Mutating an antibody Fv against an OB fold domain of replication protein A

The target is a Panicoideae protein containing the first OB fold domain of the replication protein A 70 kDa DNA-binding subunit B/D. Its sequence, which may cover just one domain, is: MGDILIPSLMVGDCSHSLCVRASRLWEFLDPQDDSRLLHTDLVLLDEEKNSIHAQIYPPLCQQFSALLDEGAVYNLKYFLVRKANRFYKPVENCNMISFTKWTTVEVVLQIPPAFPVCTYNLTPIE

The starting antibody Fv is: VH: QVQLQESGPGLVKPSQTLSLTCSFSGFSFSASRMVVGWIRQPSGKGLEWLAYIMFDDRKYYNPSLKSRLTISKDTSKNQVSLKITSVTAADTAVYFCAREKPSPIDYWGQGTLVTVSS VL: DIQMTQSTSSLSASVGDRVTITCRASQRIDDFLAWYQQKPGKAVKLLIYYASNLQSGVPSRFSGSGSGTDYTLTISSLQQEDFATYFCQQHLVLPETFGQGTKLEIK

The two are predicted to dock like this:
């Protein structure tokens, strides 16, 4: 079980455990070279319907993409909280999460019934 | 108060095994989900990462030295140890214990000098 | 492996000066860049992480900037206690790698 909810995260936090659904999962490719992955992105939802954007940068993408399935619920640990990029905001949150080389992803098999499936507050991705 | 303290032999002869121990206080390895490891600095040179061990016993080694390194922990004593086999003069350095929470390194020990000399 | 380069090995400056130290990565590290201060006989001290975040307890005269592959540490008004060697480090991937260091000497 996670020890924090999304609204309580603060920039620079890195010691918390967060229980979230990977509501969306996608890859952002270089517009000039579609064989070049720039980052992997997620929208994460907690049990109270709060959302946050997360990013995974190369070369970390391959190891985490093998562990993450869209729609599944995970306990995340060892992630970094930073300010959201104002030019790439899939959700209305001023914070975002960066995966680090230490980030752990553990699937939650017995999902609490209150966990949301999607968010209504997604912003368009350009 | 987070503290890390290295202990080592000071002087080691070539071809022998160098053993280092890091004792730490102010945090619990198992309860804090920490990463602890070793970095060295030869005299007048840059820092070189050697190894990390995680609370869940995952171990990571610098590929350039991987066959010679062994990292281990003793959670009951709050200690992390490093062994380097078959040392040469190139292994003469100050050896630092370091902690990540989880990234980057936020606390270092003061370092212990190890000299490899016949 | 990601190579970190600090093109300047030493700098001389006076108390009160504004000092900049640069660091370049061999590939994009996307702000996973830390700055450390090393003084003889003392433990290495984290100053800046994630390119621009000031570590707790570090004086506000220290700041970090940059993006992609090019990063800068700035000391806005140099103090006598700032005499030290400064290292950058990428903390994105293993092996973690460090710049060669820039020694700051106070005149």
């Amino acid at each position: 079980m996670g020890d924090i909810l999304i609204p309580s995260l603060m920039v620079g936090d890195c010691s918390h455990s967060l229980c979230v659904r990977a509501s969306r999962l996608w890859e952002f490719l270089d517009p000039q070279d579609d064989s070049r992955l720039l980052h992997t992105d997620l929208v994460l939802l907690d049990e109270e319907k709060n959302s946050i954007h997360a990013q995974i940068y190369p070369p970390l993408c391959q190891q985490f993409s093998a562990l993450l399935d869209e729609g599944a619920v995970y306990n995340l640990k060892y992630f970094l909280v930073r300010k959201a990029n104002r030019f790439y905001k899939p959700v209305e949150n001023c914070n975002m999460i960066s995966f680090t080389k230490w980030t752990t992803v553990e699937v939650v098999l017995q999902i609490p019934p209150a966990f949301p499936v999607c968010t209504y507050n997604l912003t368009p991705i350009e | 108060q987070v503290q890390l303290q290295e202990s080592g032999p000071g002087l080691v002869k070539p071809s022998q095994t160098l053993s280092l121990t890091c004792s730490f206080s102010g945090f619990s390895f198992s309860a804090s989900r920490m990463v602890v490891g070793w970095i060295r600095q030869p005299s007048g040179k840059g820092l070189e990462w050697l190894a990390y061990i995680m609370f869940d016993d995952r171990k990571y080694y610098n590929p350039s030295l991987k066959s010679r390194l062994t990292i281990s922990k003793d959670t009951s004593k709050n200690q992390v140890s490093l062994k380097i086999t078959s040392v040469t003069a190139a292994d003469t350095a100050v050896y630092f214990c370091a902690r990540e929470k989880p990234s980057p390194i936020d606390y270092w020990g003061q370092g212990t000098l190890v000299t490899v000399s016949s | 492996d990601i190579q970190m380069t600090q093109s300047t090995s030493s700098l001389s400056a006076s108390v009160g000066d504004r000092v900049t130290i640069t660091c370049r990565a061999s590939q994009r590290i996307d702000d996973f860049l830390a700055w450390y201060q090393q003084k003889p006989g003392k433990a290495v001290k984290l100053l800046i992480y994630y390119a621009s975040n000031l570590q707790s307890g570090v004086p506000s005269r220290f700041s970090g900037s940059g993006s992609g592959t090019d990063y800068t540490l700035t000391i806005s008004s140099l103090q006598q206690e700032d005499f030290a060697t400064y290292f950058c480090q990428q903390h994105l991937v293993l092996p973690e790698t460090f710049g060669q260091g820039t020694k700051l000497e106070i005149k």

Residues are numbered sequentially along each chain, not by an antibody scheme. At the site, target loop residues Y78 and W102 lie against mostly hydrophobic heavy-chain side chains, while target K101 forms salt bridges with heavy-chain E100 and light-chain E96. The light chain also covers target Y57 in a loop, P59 and L60 in a helix, and L80, R82 and S98 in strands. Every structure here, and every gain, loss or lack of change, is estimated by computation rather than measured.

Trial 1. Heavy-chain R58F underperforms the starting design in silico. The CDR-H2 arginine only grazes target T104, and the phenylalanine variant cannot be placed reliably, so the contacts leave the loss unexplained. The starting design remains the baseline, meaning the best design so far.

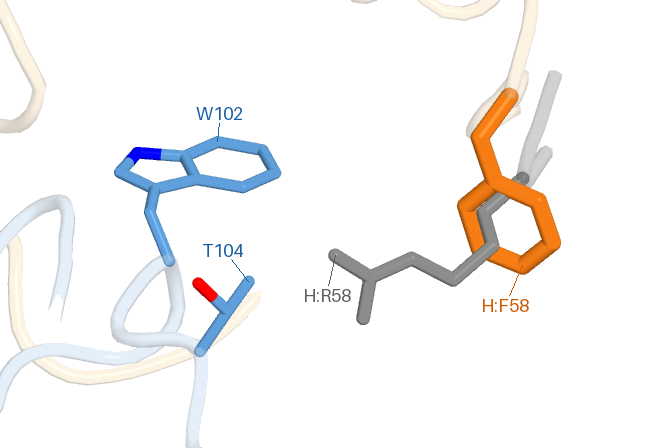
Heavy-chain R58F beside target W102 and T104, with the old side chain in gray, the new one in orange and target residues in blue. These views use one predicted model apiece and draw its polar contacts as dashes; the text counts only contacts that most of the models share.

Trial 2. Heavy-chain K101G is predicted to impair binding. This CDR-H3 lysine makes only marginal contact with target C14 and S15, and the glycine variant yields no dependable pose. Glycine may loosen the loop, though that is conjecture. The lysine stays.

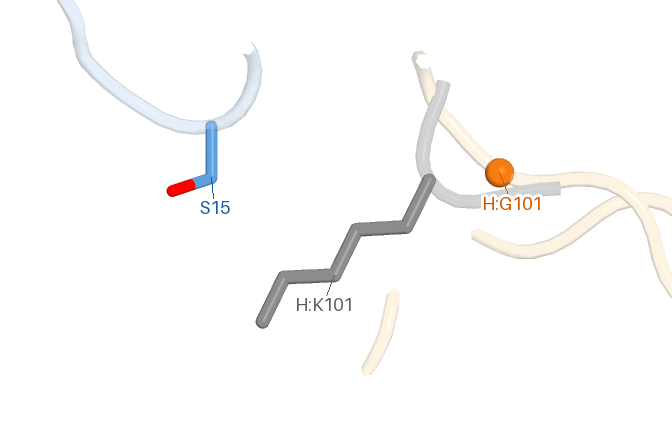
Heavy-chain K101G near target S15.

Trial 3. Light-chain D30H outperforms the baseline in silico. Both aspartate and histidine at this CDR-L1 position rest against target Y57, and an imidazole ring plausibly suits that aromatic neighbor better than a carboxylate does. The gain comes despite lost backbone hydrogen bonds between heavy-chain R33 and target Y78 and between heavy-chain P102 and target W102. The mutation is carried forward.

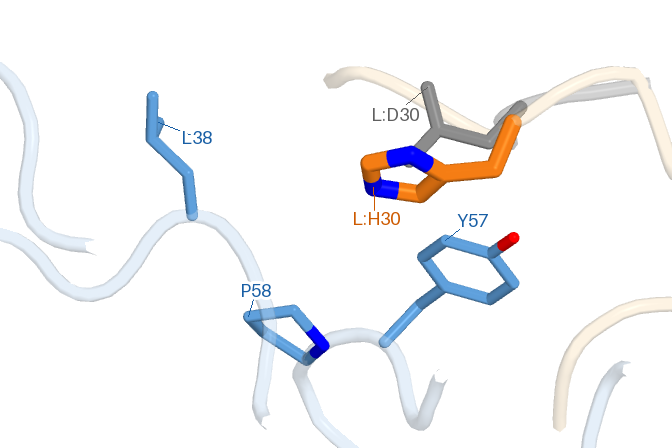
Light-chain D30H with target L38, Y57 and P58.

Trial 4. Heavy-chain Y52F leaves predicted binding about the same. Either ring at this CDR-H2 position lies against target W102, suggesting that the hydroxyl contributes little. Elsewhere, heavy-chain V35 meets target Y78, heavy-chain R58 settles against target T104, and heavy-chain P102 recovers its backbone hydrogen bond to target W102. These additions bring no clear benefit, and the baseline stands.

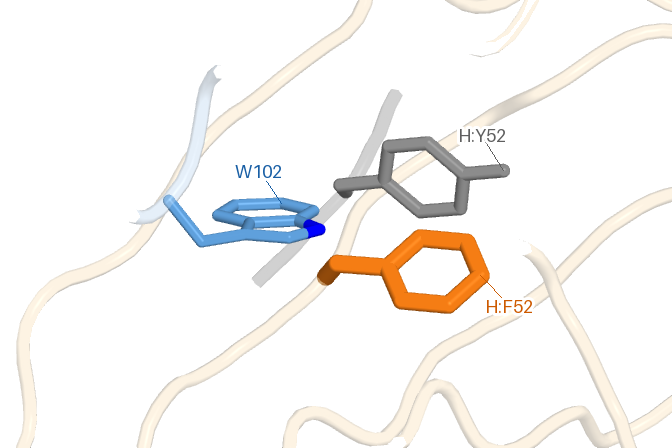
Heavy-chain Y52F beside target W102.

Trial 5. Light-chain Y50F roughly matches the baseline in silico. The CDR-L2 ring stays against target L80 and R82, but removing the hydroxyl ends its hydrogen bonds to target R82 and S98. Those bonds appear dispensable, perhaps because water can satisfy the same groups. The tyrosine is retained.

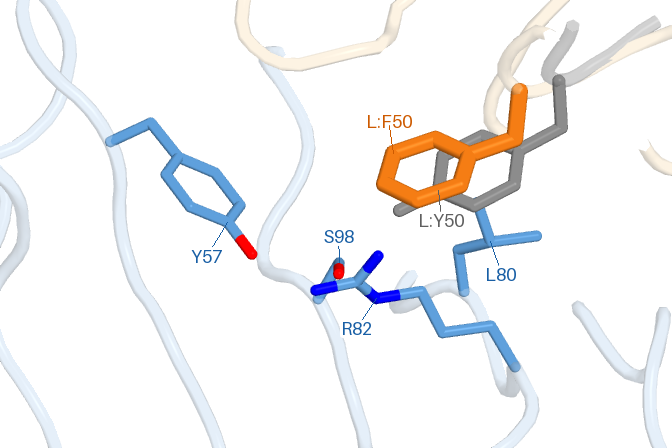
Light-chain Y50F among target Y57, L80, R82 and S98.

Trial 6. Light-chain R28D has little predicted effect on binding. The CDR-L1 arginine sits near target R36, another positive charge, while the aspartate finds no lasting partner. Reversing a charge does not guarantee a salt bridge, and the original repulsion seems to cost little. The mutation is not adopted.

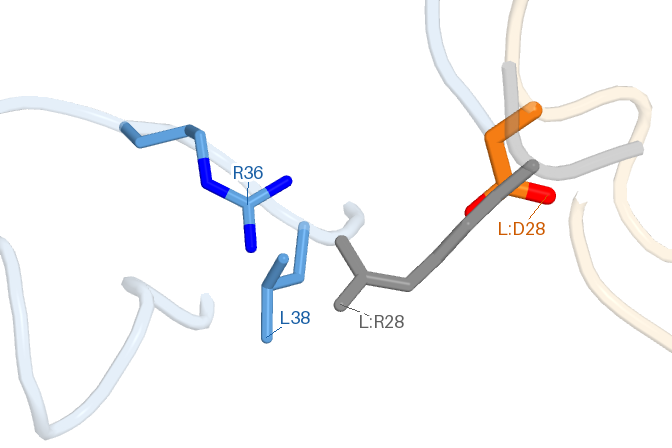
Light-chain R28D near target R36 and L38.

Trial 7. Heavy-chain P102L is predicted to improve binding. The CDR-H3 proline contacts target Y78 and W102, and leucine keeps both while reaching target S15. Its flexible, branched side chain may fill the space beside these rings more fully. In addition, light-chain H30 gains a backbone hydrogen bond to target R82 and light-chain F32 meets target L80, so some of the benefit may be indirect. The leucine joins the baseline.

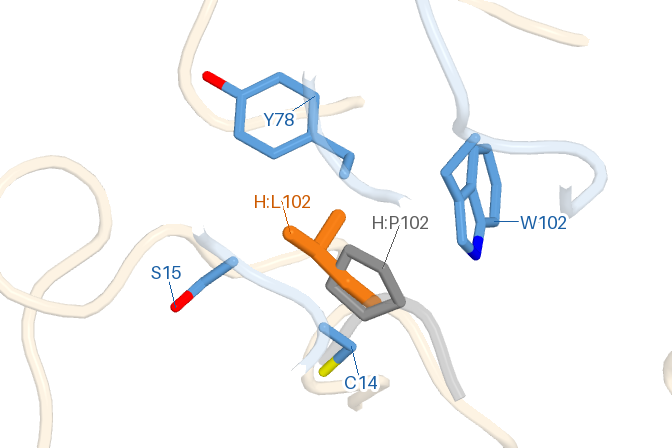
Heavy-chain P102L with target C14, S15, Y78 and W102.

Trial 8. With light-chain R28N, predicted binding is essentially unchanged. Asparagine removes the positive charge near target R36 but forms no stable contact. Positive, negative and neutral residues have now fared alike here, which suggests a peripheral position. The baseline keeps its arginine.

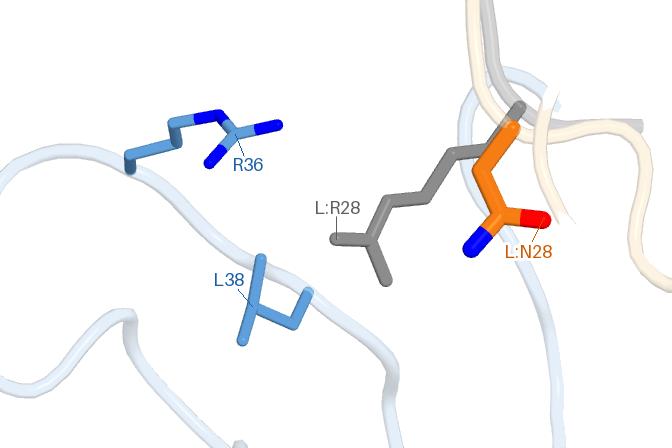
Light-chain R28N near target R36 and L38.

Trial 9. Heavy-chain E100A + light-chain F32I + light-chain Y50F underperforms in silico by a wide margin. In CDR-H3, alanine gives up the glutamate's salt bridge to target K101, along with its hydrogen bond and packing with target W102. In CDR-L1, phenylalanine spans target Y57, L80, S98 and T100, whereas isoleucine reaches only Y57. Light-chain position 50 touches target L80 with either ring. New contacts from heavy-chain L102 to target C14 and W102 (a backbone hydrogen bond), and from light-chain L92 to target Y57, do not compensate. Since Y50F is neutral on an earlier baseline, suspicion falls on the other two mutations, but neither is isolated. All three are dropped.

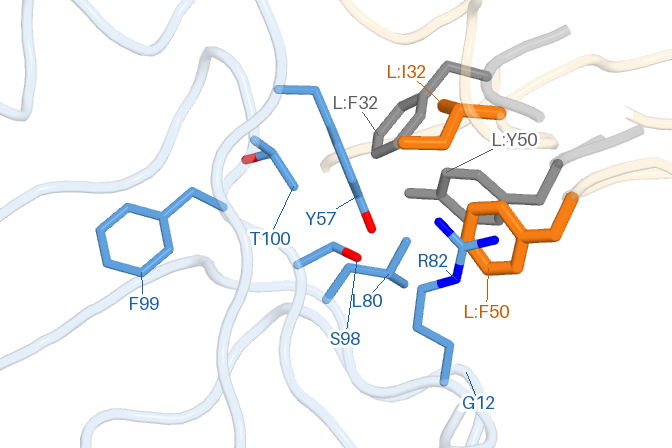
Light-chain F32I + Y50F with target residues including Y57, L80, R82, S98 and T100.

Trial 10. Light-chain L94F performs on a par with the baseline in silico. Leucine and phenylalanine at this CDR-L3 position both lie against target K101 and W102. There seems to be room for a ring but no clear reward for one, so the baseline is unchanged.

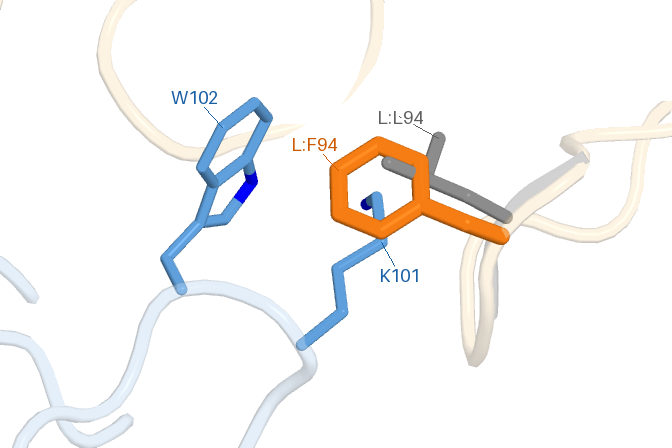
Light-chain L94F beside target K101 and W102.

Trial 11. Heavy-chain R33V is predicted to be about neutral for binding. In CDR-H1, the arginine's hydrogen bond to target Y78 gives way to nonpolar contact with the same residue, and heavy-chain L102 trades target S15 for C14. These exchanges may roughly cancel. The arginine remains.

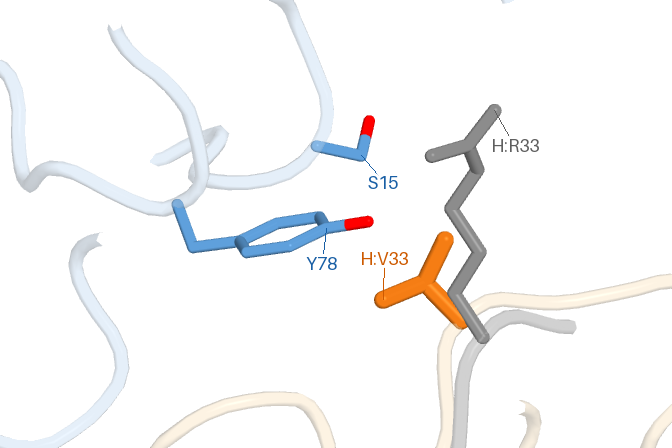
Heavy-chain R33V with target S15 and Y78.

Trial 12. Heavy-chain L102Y is predicted to impair binding. Leucine contacts target S15, Y78 and W102, while tyrosine lies against C14 and S15 and loses the aromatic pair. Its larger, rigid ring probably fits poorly where leucine sits. Added packing of heavy-chain R33 against target Y78 and a hydrogen bond from heavy-chain S103 to target K101 do not offset the change, and leucine is kept.

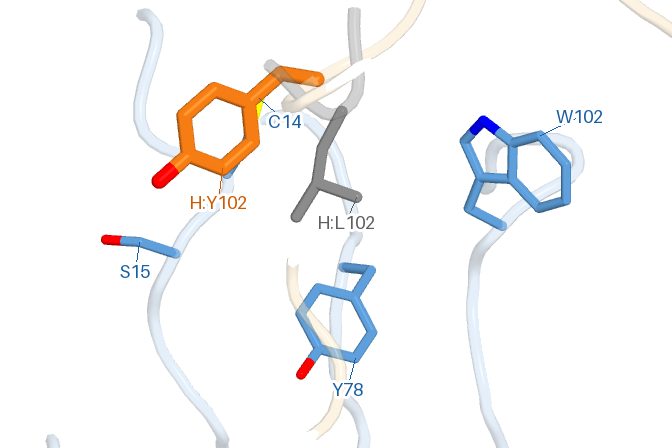
Heavy-chain L102Y with target C14, S15, Y78 and W102.

Trial 13. Heavy-chain E100N + heavy-chain S103G + light-chain L94F outperforms the baseline in silico. Asparagine loses the glutamate's salt bridge to target K101 and hydrogen bond to target W102, which it now only brushes. Glycine, like the serine it replaces in CDR-H3, scarcely reaches target W102, and phenylalanine preserves the leucine's contacts with target K101 and W102. Meanwhile, heavy-chain R33 gains contact with target S15, and heavy-chain L102 with target C14. L94F alone is neutral on this baseline, so the gain appears to need one or both heavy-chain mutations, possibly together with the new ring. CDR-H3 may settle differently, but the contacts give no firm explanation. All three mutations are carried forward.

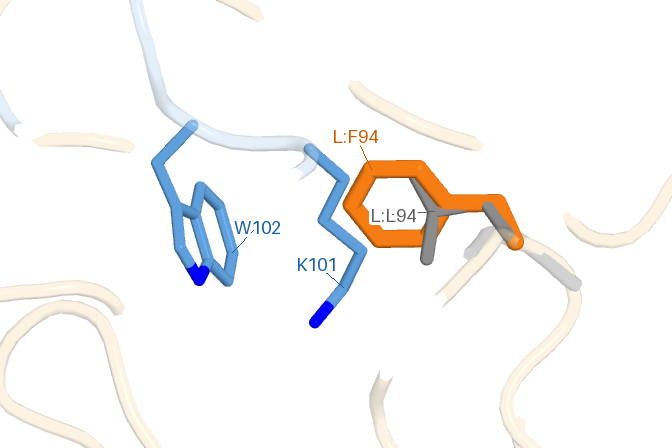
Light-chain L94F next to target K101 and W102.

Trial 14. Heavy-chain F55Y + heavy-chain L102P + light-chain F94Y is predicted to impair binding severely. Either ring at heavy-chain position 55, in CDR-H2, touches target Y78. Proline also keeps target Y78 but loses the leucine's contacts with target C14 and W102. The light-chain tyrosine stays against target K101 and W102 and adds a hydrogen bond to the latter. Elsewhere, heavy-chain R33 forms a salt bridge with target D3, heavy-chain M54 meets target Y78, and heavy-chain R58 hydrogen-bonds to the backbone of target W102. However, light-chain H30 loses its backbone hydrogen bond to target R82, and light-chain F32 and V93 part from target L80 and L60, respectively. Trial 7 makes proline a plausible contributor, although the tyrosines are not tested separately. The baseline stands.

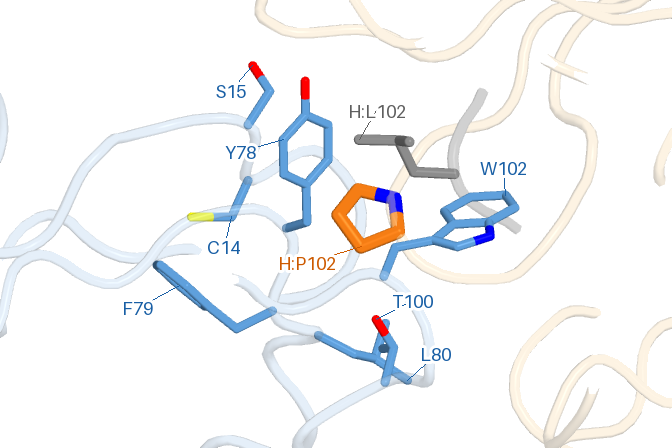
Heavy-chain L102P with target residues including C14, S15, Y78 and W102.

The best design comes from trial 13 and carries heavy-chain E100N + P102L + S103G and light-chain D30H + L94F. It far outperforms the starting design in silico, and its interface is predicted with confidence.

Its sequence is: VH: QVQLQESGPGLVKPSQTLSLTCSFSGFSFSASRMVVGWIRQPSGKGLEWLAYIMFDDRKYYNPSLKSRLTISKDTSKNQVSLKITSVTAADTAVYFCARNKLGPIDYWGQGTLVTVSS VL: DIQMTQSTSSLSASVGDRVTITCRASQRIHDFLAWYQQKPGKAVKLLIYYASNLQSGVPSRFSGSGSGTDYTLTISSLQQEDFATYFCQQHLVFPETFGQGTKLEIK

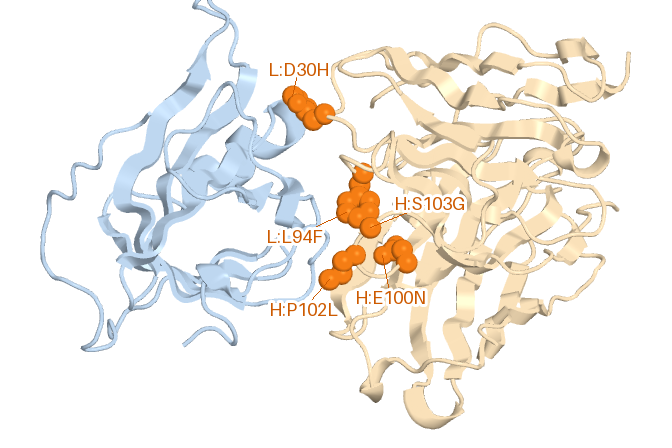
The whole final complex, with the target in pale blue, the binder in pale orange and side chains that differ from the start as orange spheres.

For this target, the predictions favor hydrophobic and aromatic cover around its Y78 and W102. Heavy-chain V35, Y52, M54 and Y60 surround the tryptophan, heavy-chain F55 meets the tyrosine, and leucine at heavy-chain 102 spans both. Heavy-chain N100 and G103 with light-chain F94 are favored as a set, in which target K101 keeps its salt bridge to light-chain E96 and its backbone hydrogen bond with light-chain H91.

Near target Y57 and L80, the predictions favor rings: histidine at light-chain 30, probably phenylalanine at 32, and tyrosine or phenylalanine at 50. In the final model, light-chain D31 pairs with target R82, and light-chain V93 covers target P59 and L60. Light-chain 28 and heavy-chain 33 and 52 tolerate the substitutions tried. The predictions disfavor proline or tyrosine at heavy-chain 102, phenylalanine at heavy-chain 58, glycine at heavy-chain 101, and the combination that trims both heavy-chain E100 and light-chain F32. Extra hydrogen bonds or salt bridges are not, by themselves, a reliable guide to better predicted binding here.